# Side-chain swaps in a minibinder against OsmC

The target is osmotically inducible protein OsmC from Bacillales. Its site is a largely helical surface where nonpolar side chains lie beside several positively charged ones.

Target sequence: MADIKINVNAIWDGGVTGNGTLKAEYLDTKIAIPTSLGGSGNGANPKEVLVASVTTCYAATLTFVLESRKLPVAEFTVNSEASISDNEFKIIHYPHIVLSAGATEEQIQSAQRATEAADKGCDVGNILKKADVKIEVQGKVSVK

Starting minibinder, 69 residues: SNFKIRVIRNVIENFGEDDYFDAIDLYEAARDLAETADPEDRKEYLELMKQLEKMIARMAAARRKRANQ

In silico complex, binder last:
Amino acid sequence: MADIKINVNAIWDGGVTGNGTLKAEYLDTKIAIPTSLGGSGNGANPKEVLVASVTTCYAATLTFVLESRKLPVAEFTVNSEASISDNEFKIIHYPHIVLSAGATEEQIQSAQRATEAADKGCDVGNILKKADVKIEVQGKVSVK
Amino acid sequence: SNFKIRVIRNVIENFGEDDYFDAIDLYEAARDLAETADPEDRKEYLELMKQLEKMIARMAAARRKRANQ
């Protein structure tokens, strides 16, 4: 396998109540400690970035699975929610796949299964599961 | 290996006994991808297809055994 190299730079101004910038080739965002932990809240917190990472991976994997099954996908969206407590880190993916008019029942069922397969195929998600993060999928399929 | 091969591998590694239809879908995907892949990727798709054939056969046998009870 070819090596993948990723460089991420963080610059931080001030202490716990300060702010920073997180930069990579295709990332440029403000970072901060959330107000719930005594920070400024004026930027993305680490767990938000983590959830964004797995949402990106899930969407990319779902795109491939839908394409590989030659499904008549008009569009899809993914919303991901995380709930984090002392005892559990849980992420739920809410993919919504819209199939073109005329989609068959078999195609609808295949699209529904694809939402689960995408989670199984998601590299970032599989790393998080090894760290005991719970990941669920609540997929929705509709037809135009 | 490429993104598509990595996804297929990850899905296979996380299959359970009730993933029979997904295993068939994935076999068909790997077969179609192998037809247009360069030689190195084609070899990987063919190996994944062999894995899936064994899993599908095992899942099919388990489904038949349960139906006969």

At the start, binder helix 1 lies across target F64 and reaches K120, G121 and D123, while acidic residues on binder helix 2 pair with target R69, K70 and R113. All structures and scored effects here are computed, and none is confirmed by experiment. Each mutant is made from the template, meaning the best design so far, and is compared with it.

## I to V at position 8 and N to T at position 10

What happens when two side chains on binder helix 1 shrink together?

Predicted affinity decreases. In the template, binder I8 rests on target F64, and binder N10 hydrogen-bonds to target D123 and the backbone of G121. The mutant cannot be placed reliably on the target, so its contacts are unknown, and neither swap can be blamed alone.

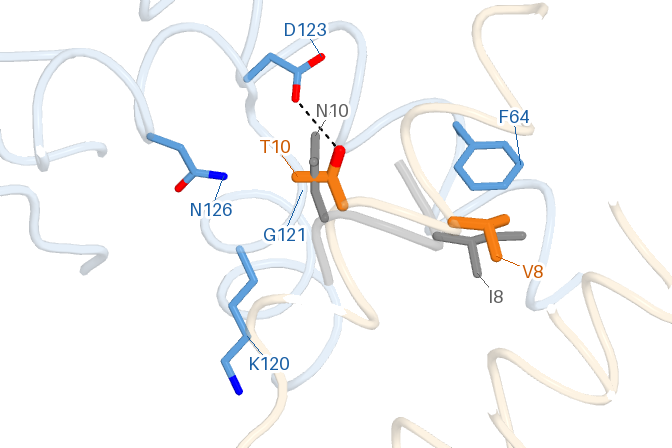
The swaps I to V at position 8 and N to T at position 10 near target F64, G121 and D123, with old side chains gray, new ones orange and target residues blue. The close-ups each come from a single predicted structure, whose polar contacts are dashed; the discussion ignores those that don't recur across predictions.

## K to P at position 4

How does proline fare near the start of helix 1?

It is predicted to be tolerated, without gain, so the template stays. Binder P4 touches target F64 as K4 does. Proline usually disrupts helices, but a first turn can often accommodate it.

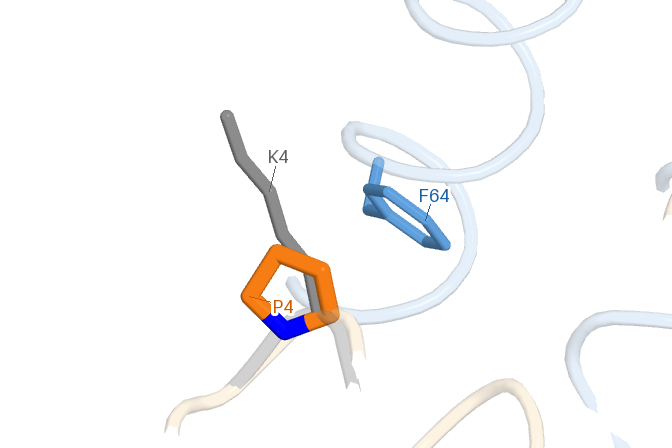
K to P at position 4, beside target F64.

## D to R at position 32

What does reversing this charge on helix 2 do?

Predicted affinity holds about level, and D32 stays. Its salt bridge with target K70 gives way to an arginine lying against that lysine despite their like charges. The bridge may contribute little, or the new packing may offset its loss.

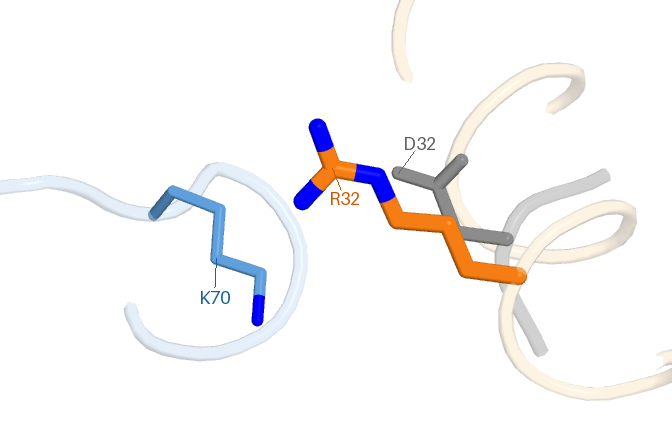
D to R at position 32, beside target K70.

## A to S at position 29

Does adding a hydroxyl to helix 2 matter?

The predicted effect is neutral, and the template stands. Binder A29 only grazes target S68, whereas S29 hydrogen-bonds to both its side chain and its backbone. These bonds may merely repay the cost of taking polar groups out of water.

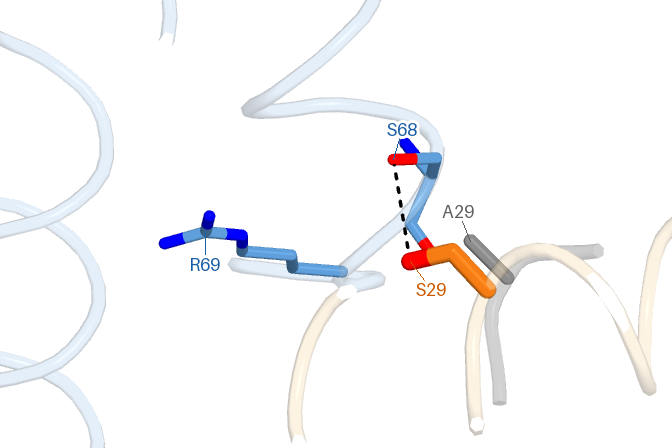
A to S at position 29, with target S68 and R69.

## V to M at position 7

How does a longer nonpolar side chain do here on helix 1?

The swap is predicted to be damaging and is dropped. Binder V7 sits against target T61 and F64, but the mutant has no dependable docked arrangement to inspect. One possibility is that this spot suits a compact, branched side chain better than a long, flexible one.

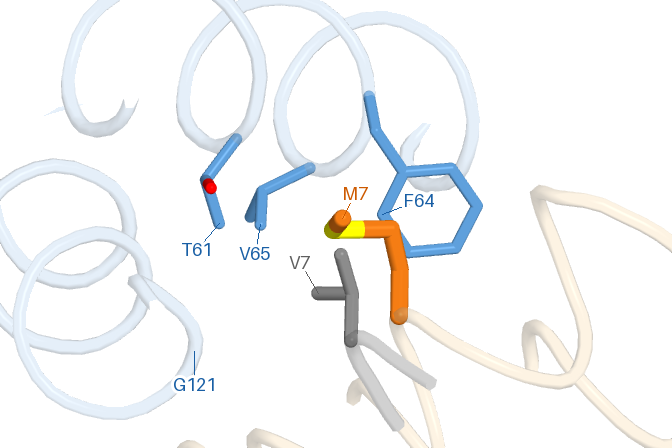
V to M at position 7, with target T61, F64 and V65.

## N to L at position 10

What if this amide becomes a hydrocarbon of similar size?

The mutant is about equal by the score, so N10 remains. Binder L10 gives up the hydrogen bonds to target G121 and D123 but lies against both residues. A close nonpolar fit can apparently substitute for those bonds.

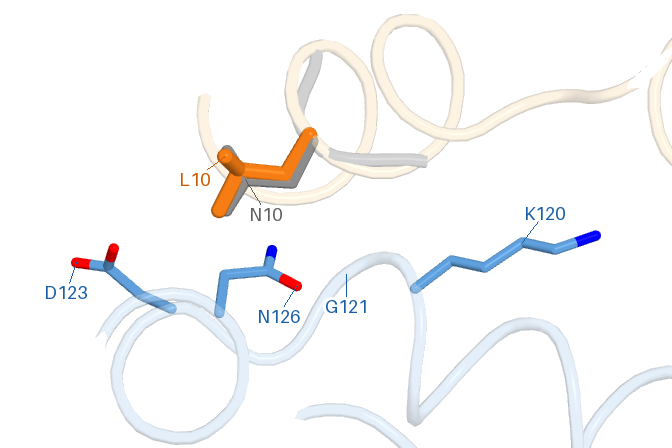
N to L at position 10, with target G121 and D123.

## K to P at position 54

What follows from putting proline in helix 3?

Predicted affinity increases, and this mutant becomes the template. Neither K54 nor P54 of the binder makes a consistent contact with the target, so the contacts do not explain the gain. An indirect effect on the binder's shape is possible.

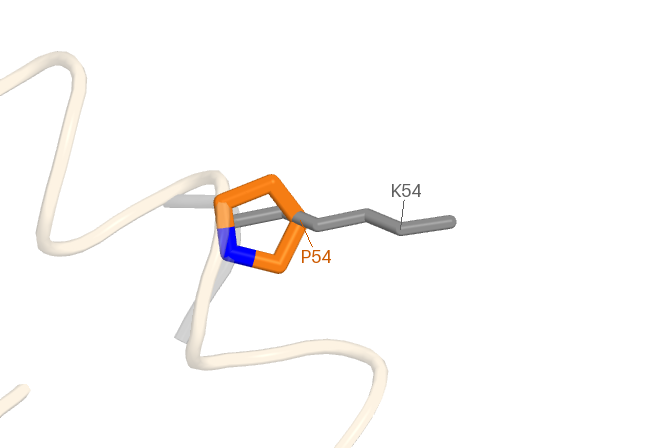
K to P at position 54, with no target residue near enough to draw.

## V to M at position 11

What does methionine do in place of this helix 1 valine?

The predicted effect is positive, and M11 joins P54 in the template. Binder V11 touches target K120, while M11 reaches target V65 and A117. The longer, flexible chain probably helps by spanning nonpolar residues on two target helices.

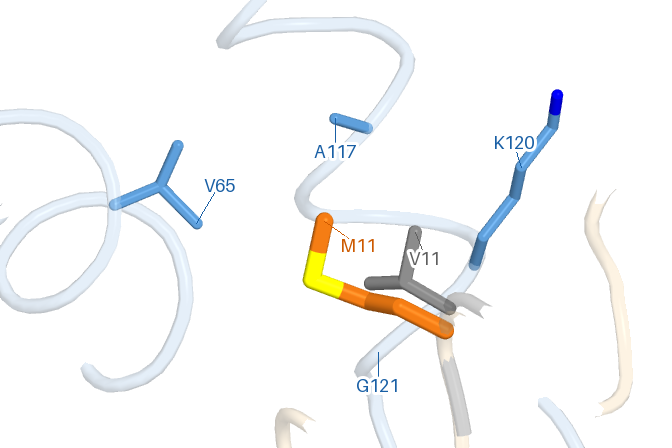
V to M at position 11, with target V65, A117 and K120.

## K to P at position 4, alongside M11 and P54

How does this proline behave in the updated template?

Predicted affinity is again essentially unchanged, and K4 stays. Either binder residue meets target F64, which suggests that this contact needs some hydrocarbon surface but has little use for lysine's charge.

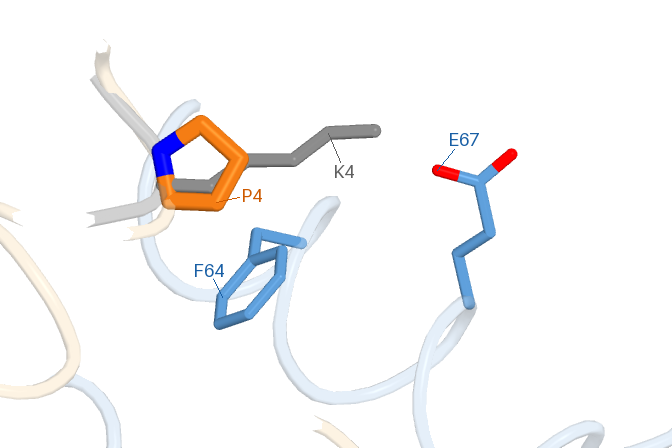
K to P at position 4, with target F64 and E67.

## I to M at position 8

Does it matter whether this side chain is branched?

Methionine is predicted to be tolerated, though it does not displace I8 from the template. Both binder residues lean on target F64, so the ring seems to accept either nonpolar shape from this direction.

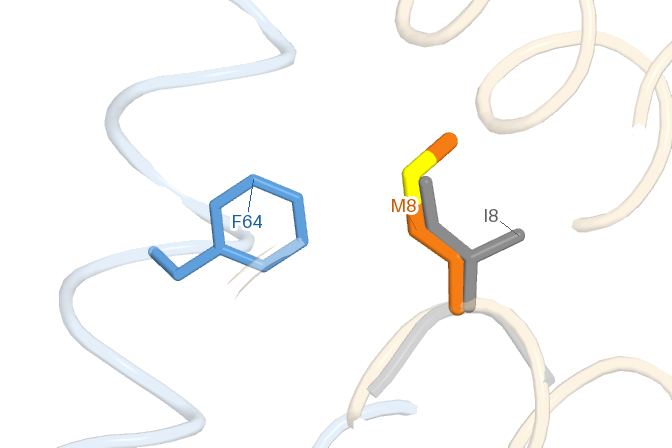
I to M at position 8, beside target F64.

## F to D at position 21

What happens when an aromatic ring on helix 2 becomes a small acid?

The swap is predicted to be advantageous, and D21 is carried forward. Binder F21 and D21 both lie against target R113. An acid beside arginine invites a charge explanation, but no salt bridge appears. Removing the bulky ring may be what helps, although the contacts leave the cause open.

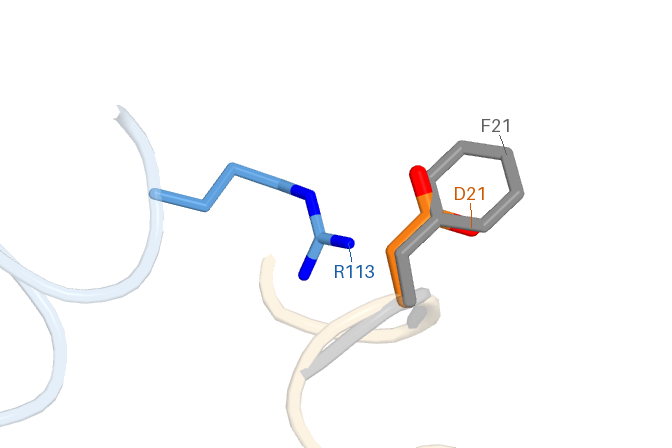
F to D at position 21, beside target R113.

## V to I at position 7 and L to A at position 26

How does a slightly larger residue on helix 1 combine with a smaller one on helix 2?

The mutant is superior by the score, and both swaps enter the template. Binder I7 keeps valine's branching and its contacts with target T61 and F64, while binder position 26 has no lasting target contact before or after. Elsewhere, binder M11 gains contact with target K120, and binder F3 leaves target A60. The extra carbon may improve the fit, or A26 may let the helices settle differently, but the two effects cannot be separated.

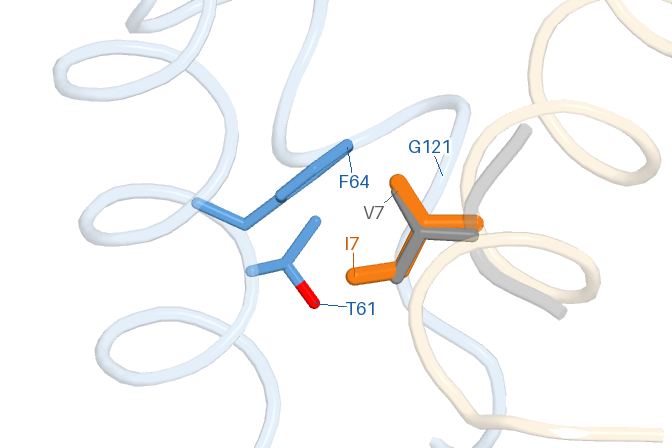
V to I at position 7, with target T61, F64 and G121.

## N to Y at position 10

What does a large aromatic residue do at this position?

The predicted effect is negative, so N10 is retained. Binder Y10 touches target G121, D123 and N126 and still hydrogen-bonds to D123, but the bond to the G121 backbone disappears. Leucine loses that bond without a penalty, so tyrosine's bulk is the likelier problem.

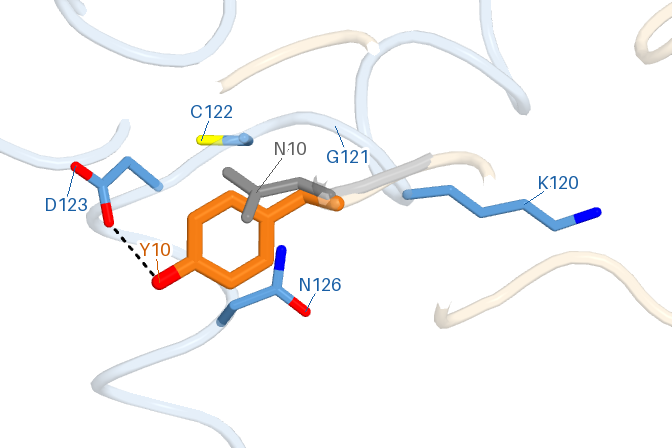
N to Y at position 10, with target G121, D123 and N126.

## D to Y at position 22

What happens when tyrosine replaces this helix 2 acid?

Predicted affinity decreases sharply, and the template keeps D22. That aspartate forms salt bridges with target R69 and R113. Binder Y22 forms neither, lying instead against target R113, E116 and K120. Binder N14 also loses its packing and backbone hydrogen bond with target K120.

New contacts from binder F3 to target A60 and binder D19 to target K120 do not compensate. The ring probably both removes an important charge pairing and disturbs the neighboring interface.

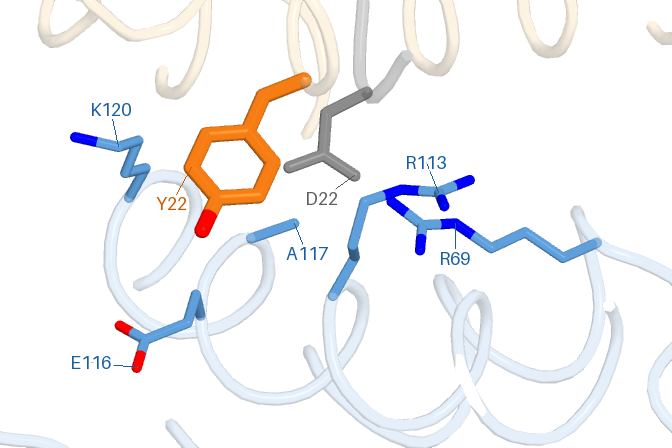
D to Y at position 22, with target R69, R113, E116 and K120.

## R to L at position 6 and I to F at position 7

How do leucine and phenylalanine fare side by side on helix 1?

The mutant is far inferior by the score, and neither swap is kept. Binder R6 forms a salt bridge with target D123, whereas L6 only brushes target M1. Binder F7 contacts target T61 and F64, as I7 does. The lost bridge, crowding by the ring or both could be responsible.

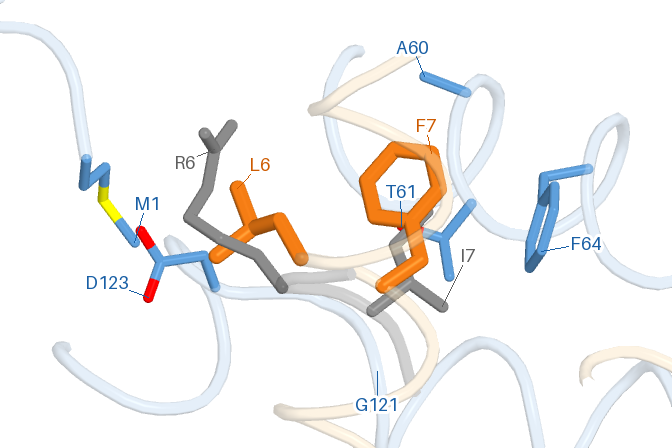
R to L at position 6 and I to F at position 7, with target M1, T61, F64 and D123.

## D to L at position 21

Does the charge at this position matter?

Predicted affinity scarcely moves, and D21 stays. Binder L21 rests against target R113 just as the aspartate does. Since a neutral residue serves about equally well, the earlier gain more plausibly comes from removing phenylalanine than from adding charge.

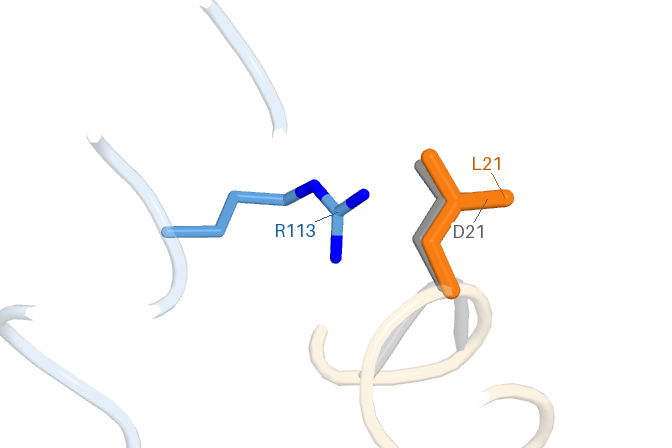
D to L at position 21, beside target R113.

## M to Y at position 11

What if this flexible chain becomes a rigid ring?

The swap is predicted to be severely damaging, so M11 remains. In the template it touches target A117 and K120, while binder Y11 touches target A117 and G121. Binder I8 also leaves target F64, and binder F3 regains target A60. These shifts suggest that the ring pushes helix 1 into a less favorable position.

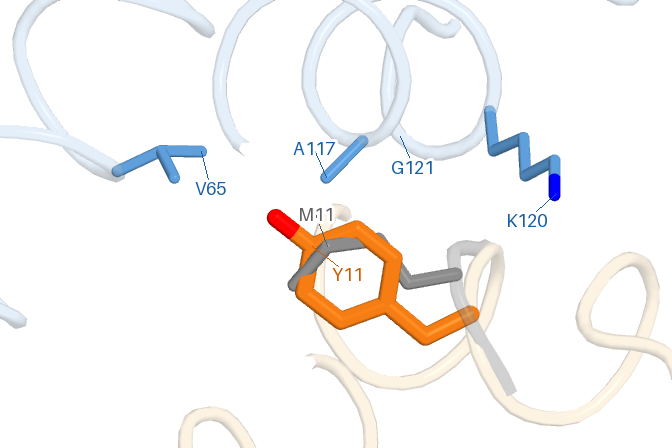
M to Y at position 11, with target A117, K120 and G121.

## D to S at position 38

What comes of removing a charge from a binder loop?

The predicted effect is neutral, leaving the template as it is. Neither D38 nor S38 engages the target consistently, which fits the lack of change.

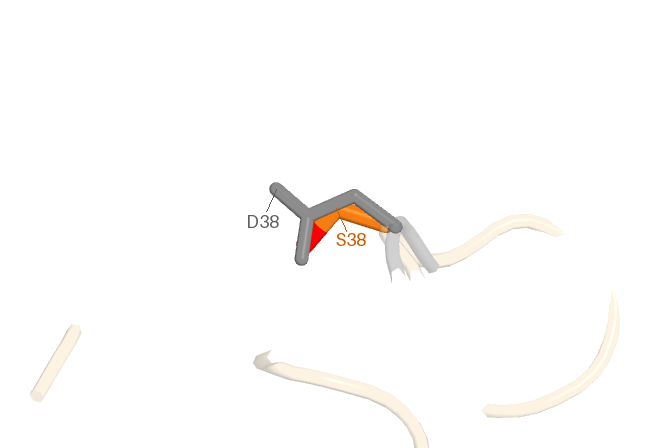
D to S at position 38, with no target residue near enough to draw.

## F to W at position 15

How does a larger ring do in the loop after helix 1?

Predicted affinity decreases, and F15 is kept. Binder F15 lies against target K120, but W15 hardly reaches it, and binder D22 loses its packing against target R113. The larger ring seems unable to settle as closely along the lysine's hydrocarbon stem.

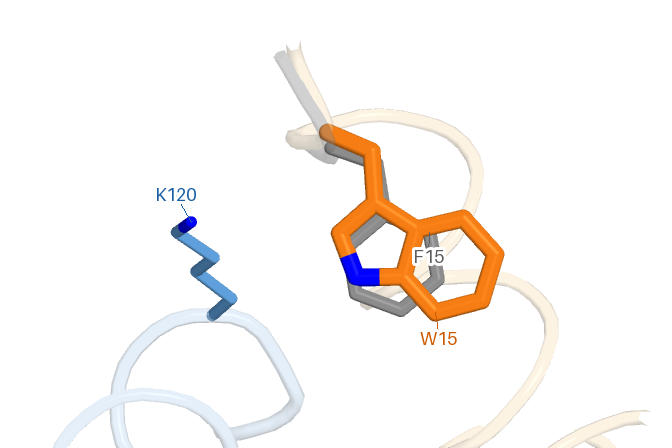
F to W at position 15, beside target K120.

## The resulting design and what OsmC wants from a binder

The best design carries V to I at position 7, V to M at position 11, F to D at position 21, L to A at position 26 and K to P at position 54. It is far superior to the start by the score, and its interface is predicted with confidence.

Final sequence: SNFKIRIIRNMIENFGEDDYDDAIDAYEAARDLAETADPEDRKEYLELMKQLEPMIARMAAARRKRANQ

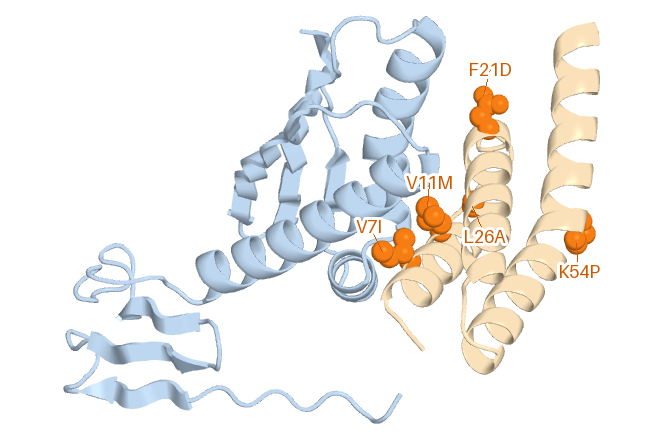
The whole final complex, with the target pale blue, the binder pale orange and side chains that differ from the start as orange spheres.

The predictions favor a nonpolar face of moderate bulk on binder helix 1. Position 7 suits isoleucine or valine against target T61 and F64, position 8 accepts isoleucine or methionine against target F64, and position 11 prefers methionine against target A117 and K120. Position 10 takes a medium-sized asparagine or leucine beside target G121 and D123.

Around that face, they favor an acid at binder position 22 between target R69 and R113, and phenylalanine over tryptophan at position 15 against target K120. The design also keeps salt bridges from binder R6, D19 and D25 and hydrogen bonds from binder N14, though none of these residues is swapped alone. Charge appears less important at binder positions 21 and 32, and the benefit of binder P54 remains unexplained.

The predictions argue against methionine at binder position 7, phenylalanine at 21, and tyrosine at 10 and especially at 11 or 22. They also disfavor the binder pairs V8 with T10 and L6 with F7. Overall, they favor side chains that fit the available space and preserve the pairing with the target's arginines.